The target is a SmpA / OmlA family protein from Cesiribacter andamanensis.

Target sequence: MSMRLLPILMLLLTGCSAEQDIQAWGRQYRQQQDYQSLKQVVARFPAGADTAYLSRLLGDPINMGFDYHYLVDSTGPDGCPVGAVFHISPEGTIDHWWLDQICE

Starting nanobody, numbered sequentially along its chain: QVQLVESGGGLVQPGGRLRLSCAASGFTLEIQTMQWYRQSPGTERELVAAIDLRYDRTDYGDSVKGRFTISRDNAKTTVYLEMNSLKPEDTATYYCSANERNYRYWGRGTQVTVSS

Folding the sequences together gives this model.
Amino acid sequence: MSMRLLPILMLLLTGCSAEQDIQAWGRQYRQQQDYQSLKQVVARFPAGADTAYLSRLLGDPINMGFDYHYLVDSTGPDGCPVGAVFHISPEGTIDHWWLDQICE
Amino acid sequence: QVQLVESGGGLVQPGGRLRLSCAASGFTLEIQTMQWYRQSPGTERELVAAIDLRYDRTDYGDSVKGRFTISRDNAKTTVYLEMNSLKPEDTATYYCSANERNYRYWGRGTQVTVSS
């Protein structure tokens, strides 16, 4: 009965596909600050979004002035904290973003 | 090697003025932004001012807006913090910071003490 539905049901049962619902992944990041949720948000982040959208999605950032940083509880290959960087254009939109270790 | 060296700290009376400098050297990539932070013992570091070096735009923490000014001198690769109308609550170690892609660099800090 369920074999042809298992792939579809597994997508539905594992929560809305991470690739299809940035809002669900944003809520998870705000609650858990985990690598997976931040990775999914970064992968789906819409061009042209502004800082208000970003803050609603991920919460309060580490404010680096014209960059917002969001960390997760993991480290990269060099032992540095892992996080996302969101660069703020003069127009107040996010024009570059990436997920990597942040070394100090 | 990348280095940020702060200078210009000292003891000043309330209402006084100081100018901090941060000399940057050893960068091989484009620095995107530079900042001043401050920290008092037992507190977290607080963003004071930031400058975007590509657009020469600035931003400030609420507690210093209107009193402090960040600026730069590209010929010397130096960033400044002009501090006016200083208050005892501005007493802290002031740190320069710079972002180069996914790397964040810090200076060793310079002490500012505002005391009557």

Structures and binding changes alike are computed rather than measured, and reflect how a prediction model rates each variant's interface.

The first trial makes the nanobody swaps Q35->L + R57->V. In CDR1, Q35 lies against target M64 and hydrogen-bonds to its backbone. In CDR2, R57 rests on target F66, S89 and P90 and bonds to the backbone of I88 and S89. Predicted binding is weaker, so the starting design remains the current lead. The variant cannot be placed reliably, plausibly because neither aliphatic side chain can supply those hydrogen bonds.

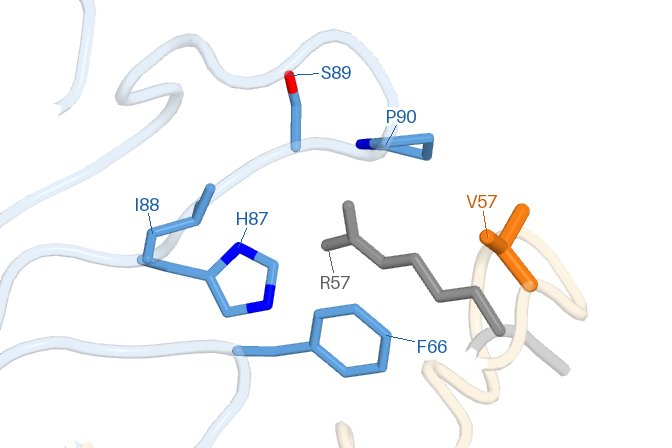
R57->V is shown with the old side chain in gray, the new one in orange, and target F66, H87, I88, S89 and P90 in blue. Each close-up shows one of several predicted models, with close polar atoms joined by dashes; a bond that most other predictions lack is treated as absent in the text.

R57->S + Y103->R changes the same arginine along with a CDR3 tyrosine that contacts target C103. The pair ranks worse, and its binding position is uncertain. Serine can donate a hydrogen bond but is probably too short to reach arginine's partners.

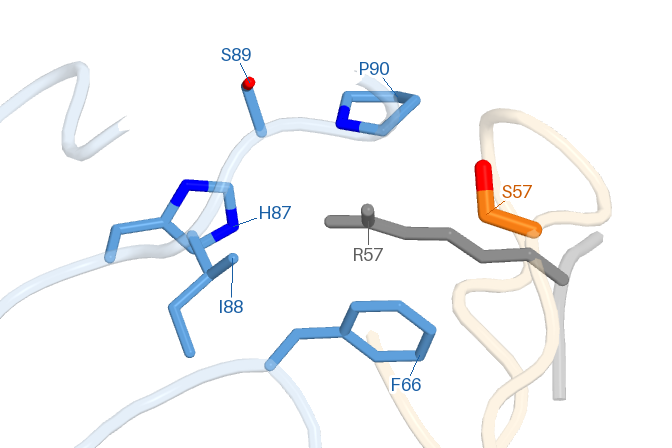
R57->S is shown beside target F66, I88, S89 and P90.

R101->I + R104->K lies wholly in CDR3. R101 grazes target W98, while R104 leans on target M64 and pairs backbone to backbone with target C103. Predicted binding weakens. No dependable pose emerges, so the contacts cannot show which swap is responsible.

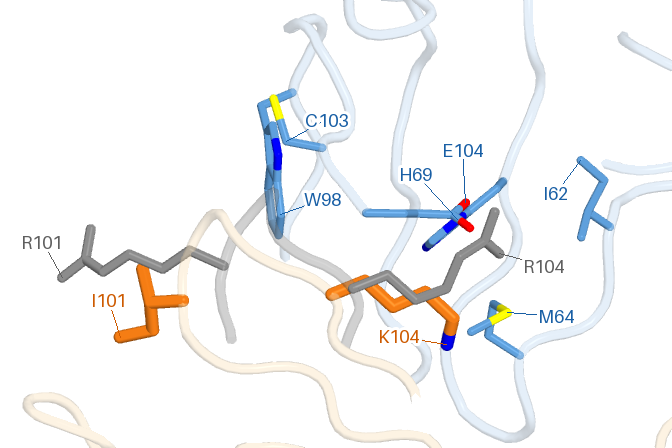
R101->I + R104->K is laid onto the current lead's pose near target M64, W98 and C103.

Y103->H + R104->V replaces the tyrosine against target C103 and the arginine against target M64 and C103. This variant ranks better and becomes the current lead. H103 only brushes target W98 and D100, while V104 settles against target H69 and I102. Elsewhere, binder L47 meets target M64, binder R54 forms a salt bridge with target D95, and binder N102 gains a backbone hydrogen bond to target W98. The smaller side chains may let CDR3 seat more comfortably, though neither can be credited alone.

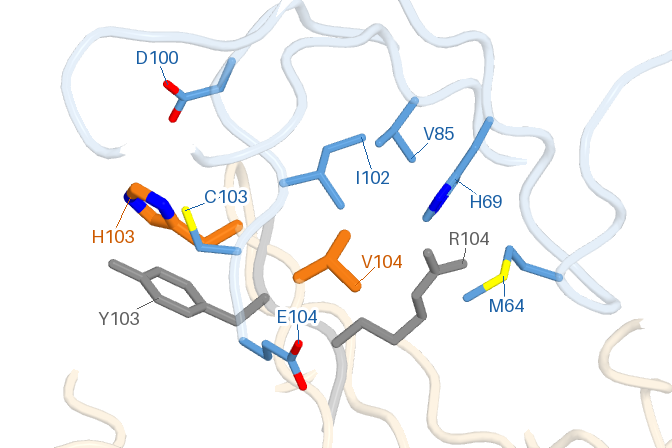
Y103->H + R104->V appears among target M64, H69, D100, I102 and C103.

In N102->F + Y105->E, the CDR3 asparagine contacts and hydrogen-bonds to target W98, and the tyrosine skims target C103. The result is weaker predicted binding. F102 lies against target W98 and D100 without the hydrogen bond, and E105 makes marginal contact with target C103 and E104. Binder R57 gains contact with target S89, but binder Y37 and L47 lose their packing against target M64, and the salt bridge to target D95 disappears. Accommodating the ring may disturb the wider fit.

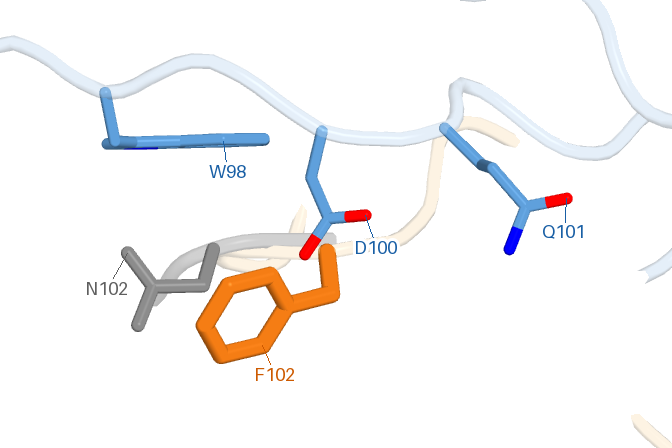
N102->F is drawn with target W98, D100 and Q101.

D52->Y + R54->K alters CDR2, where D52 sits against target F66 and hydrogen-bonds to target H87, and R54 engages target D95 and H96. The variant ranks far worse and has no reliable placement. Tyrosine may be too bulky for the aspartate's site, and lysine may not reproduce arginine's bonding geometry.

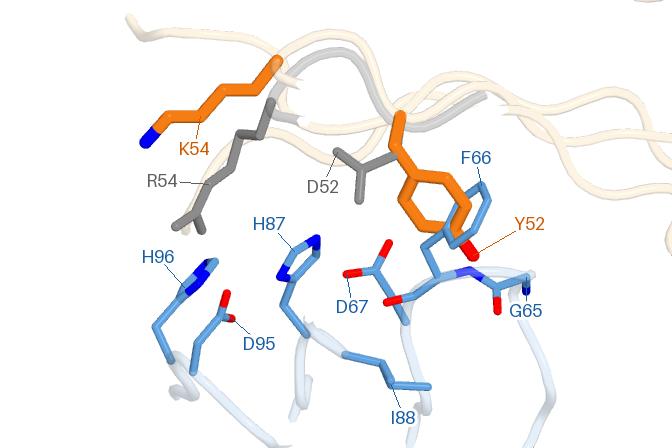
D52->Y + R54->K is overlaid on the current lead's pose beside target F66, H87, D95 and H96.

A50->V + R57->S changes CDR2 residues that both touch target F66, with R57 also reaching target P90 and the I88 backbone. Predicted binding is much weaker, and the pose is unresolved. A branched valine could crowd the target's phenyl ring while serine withdraws support from it.

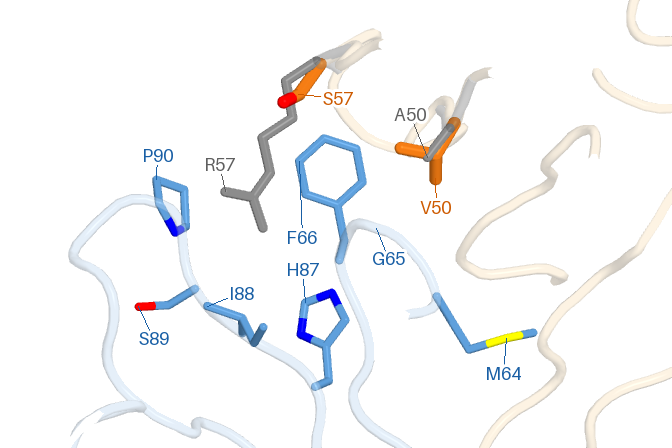
A50->V + R57->S is laid onto the current lead's pose near target F66, I88 and P90.

D52->Y + H103->R replaces the aspartate facing target F66 and H87 and the histidine lightly touching target W98 and D100. It ranks far below the current lead. Without a trustworthy pose the cause is uncertain, but a repeated drop with a different partner swap casts suspicion on Y52.

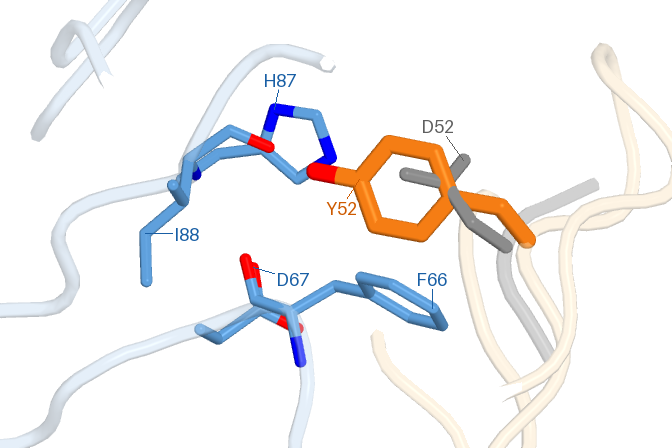
D52->Y is superimposed on the current lead's pose with target F66, D67 and H87.

Next comes Y55->K + N102->F. In CDR2, Y55 rests against target H87 and P90 and hydrogen-bonds to target D95, while N102 holds target W98. Predicted binding falls sharply, and the model settles on no clear arrangement. The drop exceeds that of the earlier F102 variant, suggesting that lysine is a poor substitute for Y55 in this lead.

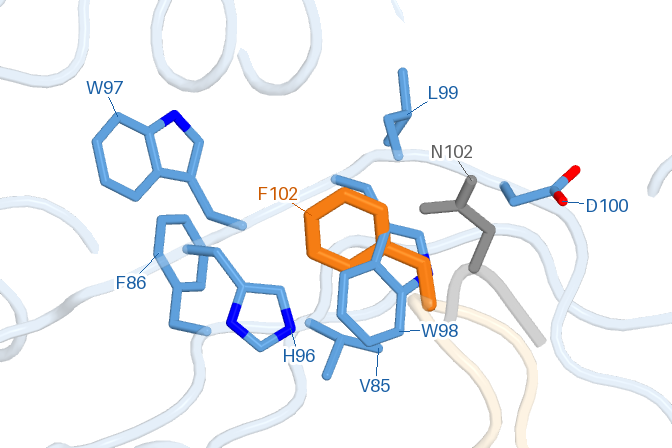
N102->F is laid onto the current lead's pose near target H96, W98 and D100.

Y55->D + V104->M changes that same tyrosine and the valine against target H69 and I102. The pair ranks far worse, with no dependable pose. Aspartate might repel target D95, and the longer methionine might fit poorly in valine's place.

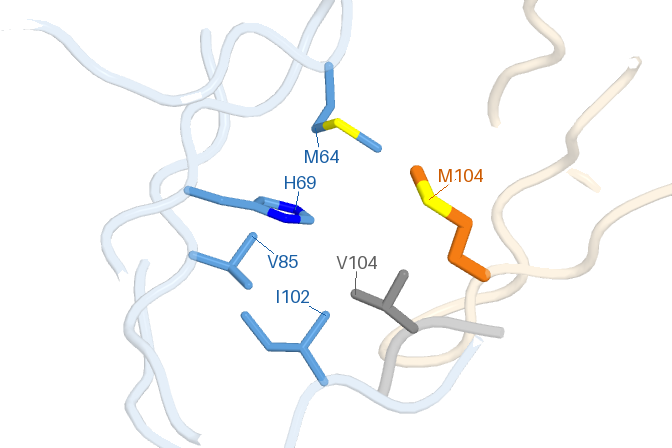
V104->M is shown with target M64, H69, V85 and I102.

D52->Y + R57->S replaces side chains that contact target F66 and hydrogen-bond to target H87 and I88, respectively. Modelled binding is far weaker. The new contacts cannot be read, but losing these polar anchors is a plausible cause.

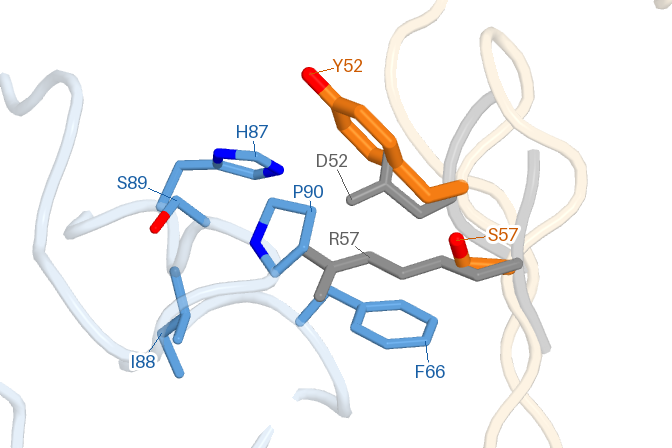
D52->Y + R57->S is overlaid on the current lead's pose beside target F66, H87, I88 and P90.

D52->E + N99->S changes the aspartate at target F66 and H87 together with a CDR3 asparagine that just reaches target D67 and H69. Predicted binding is far stronger, and this becomes the current lead. E52 keeps the aspartate's partners, S99 grazes target M64, and the pose shifts. Binder R101 now lies against target W98, and binder N102 contacts and hydrogen-bonds to target D100. Binder T33, L47 and R54 lose their respective links to target D67, M64 and D95. A longer acid may preserve its bond while the smaller serine lets CDR3 reposition, although the trial does not separate these effects.

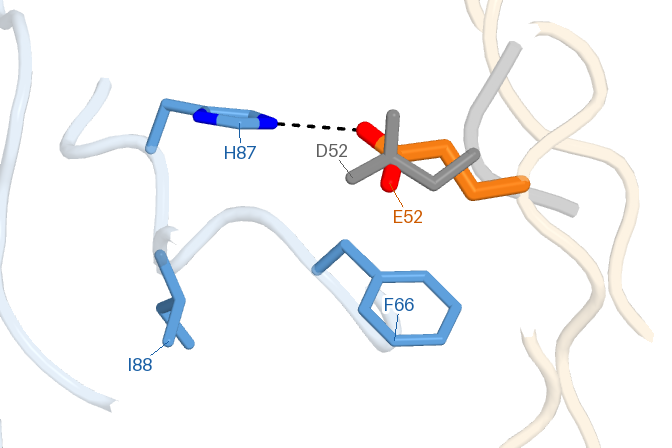
D52->E is drawn beside target F66, H87 and I88.

E52->R + D59->P exchanges the new glutamate and a CDR2 aspartate that also borders target F66. The variant ranks far worse and cannot be placed with confidence. Arginine probably cannot replace an acid as the partner of target H87, and proline may distort the binder's backbone.

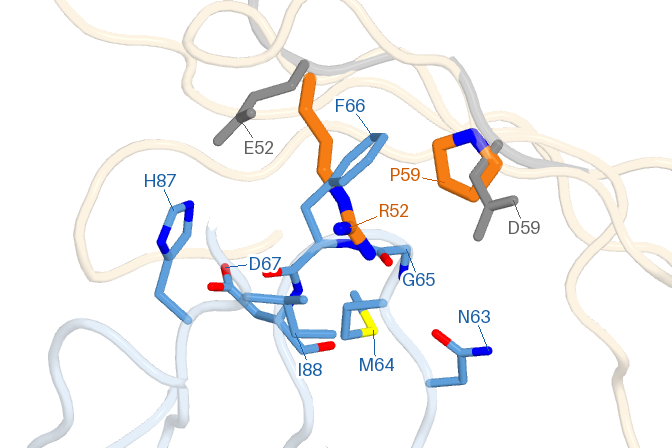
E52->R + D59->P is laid onto the current lead's pose near target M64, F66 and H87.

In R57->I + T58->Y, the arginine contacts target F66 and P90 and bonds to the I88 and S89 backbone, while its neighbour only skims target F66. Predicted binding drops steeply, leaving the pose uncertain. Isoleucine retains a hydrophobic surface but offers no side-chain donor, which may explain the loss, as may the bulk added at position 58.

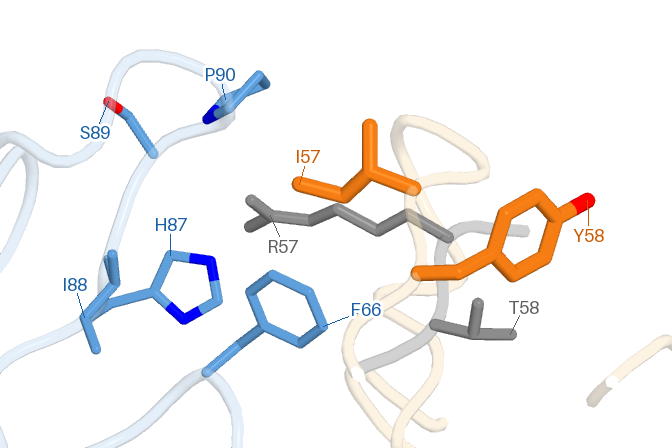
R57->I + T58->Y appears with target F66, I88, S89 and P90.

R54->S + Y55->T shortens CDR2 residues that have no consistent target contact in the shifted pose. The design ranks better and takes over as the current lead. Neither S54 nor T55 engages the target steadily, so the contacts do not explain the gain.

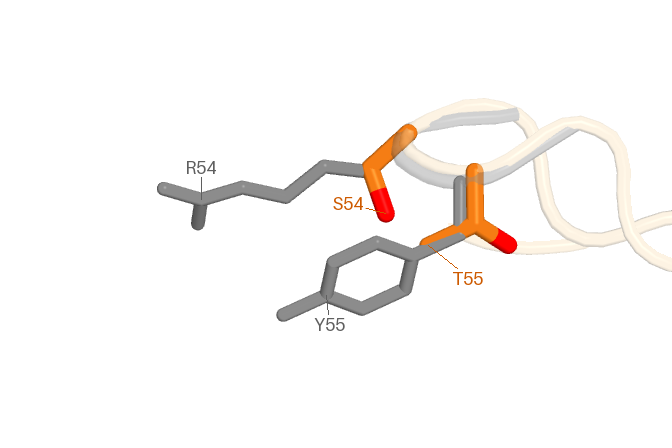
R54->S + Y55->T is shown with no target residue close enough to draw.

A50->I + R57->V replaces the alanine against target F66 and the arginine spanning target F66 and I88 to P90. Predicted binding is much weaker, with no reliable pose. Crowding at position 50 and lost hydrogen bonds at position 57 are both plausible causes.

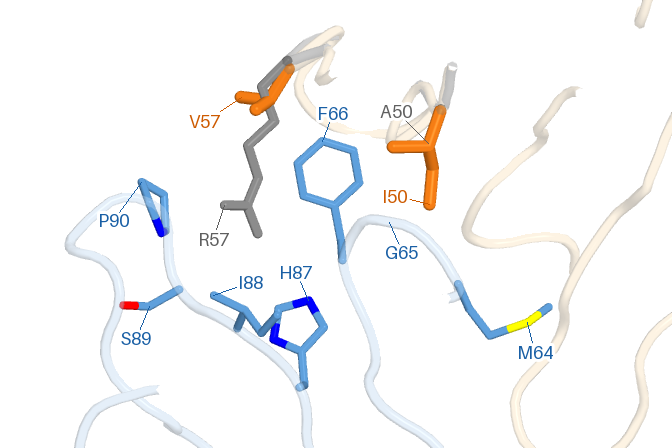
A50->I + R57->V is overlaid on the current lead's pose near target F66, I88, S89 and P90.

The best design overall carries D52->E + R54->S + Y55->T + N99->S + Y103->H + R104->V. It ranks far better than the starting nanobody, and its interface is predicted with confidence.

Final sequence: QVQLVESGGGLVQPGGRLRLSCAASGFTLEIQTMQWYRQSPGTERELVAAIELSTDRTDYGDSVKGRFTISRDNAKTTVYLEMNSLKPEDTATYYCSASERNHVYWGRGTQVTVSS

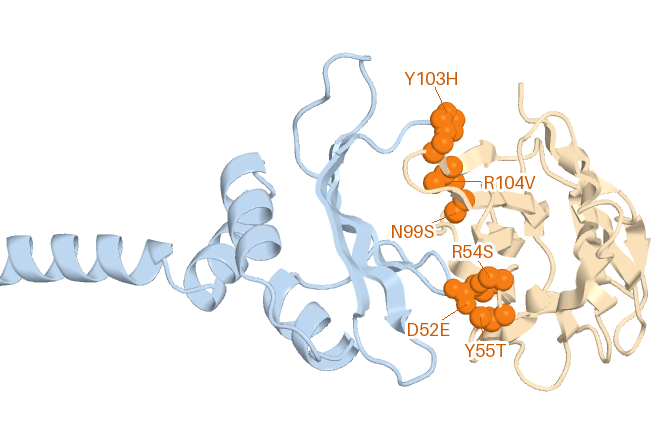
The final complex shows the target in pale blue and the binder in pale orange, with side chains that differ from the start as orange spheres.

The predictions favor a binder that surrounds target F66 with a small A50, an acidic E52 that also bonds to target H87, D59, and a long R57 that reaches the target backbone at I88 and S89. Binder Q35 and framework Y37 supply polar groups for the target backbone at M64 and N63. In CDR3, the favored arrangement has R101 against target W98, a polar N102 bonding to target W98 and D100, and a compact V104 against target M64. Binder residues 102 to 104 hydrogen-bond to the backbone of target C103, while the rings of H103 and framework W106 meet target E104. Small polar residues suit binder positions 54, 55 and 99 in this pose.

The swaps to avoid in the binder are replacement of R57, larger residues at 50, tyrosine or arginine at 52, phenylalanine at 102 and arginine at 103. Each ranks worse wherever it appears, but always alongside another swap, so these preferences remain inferences.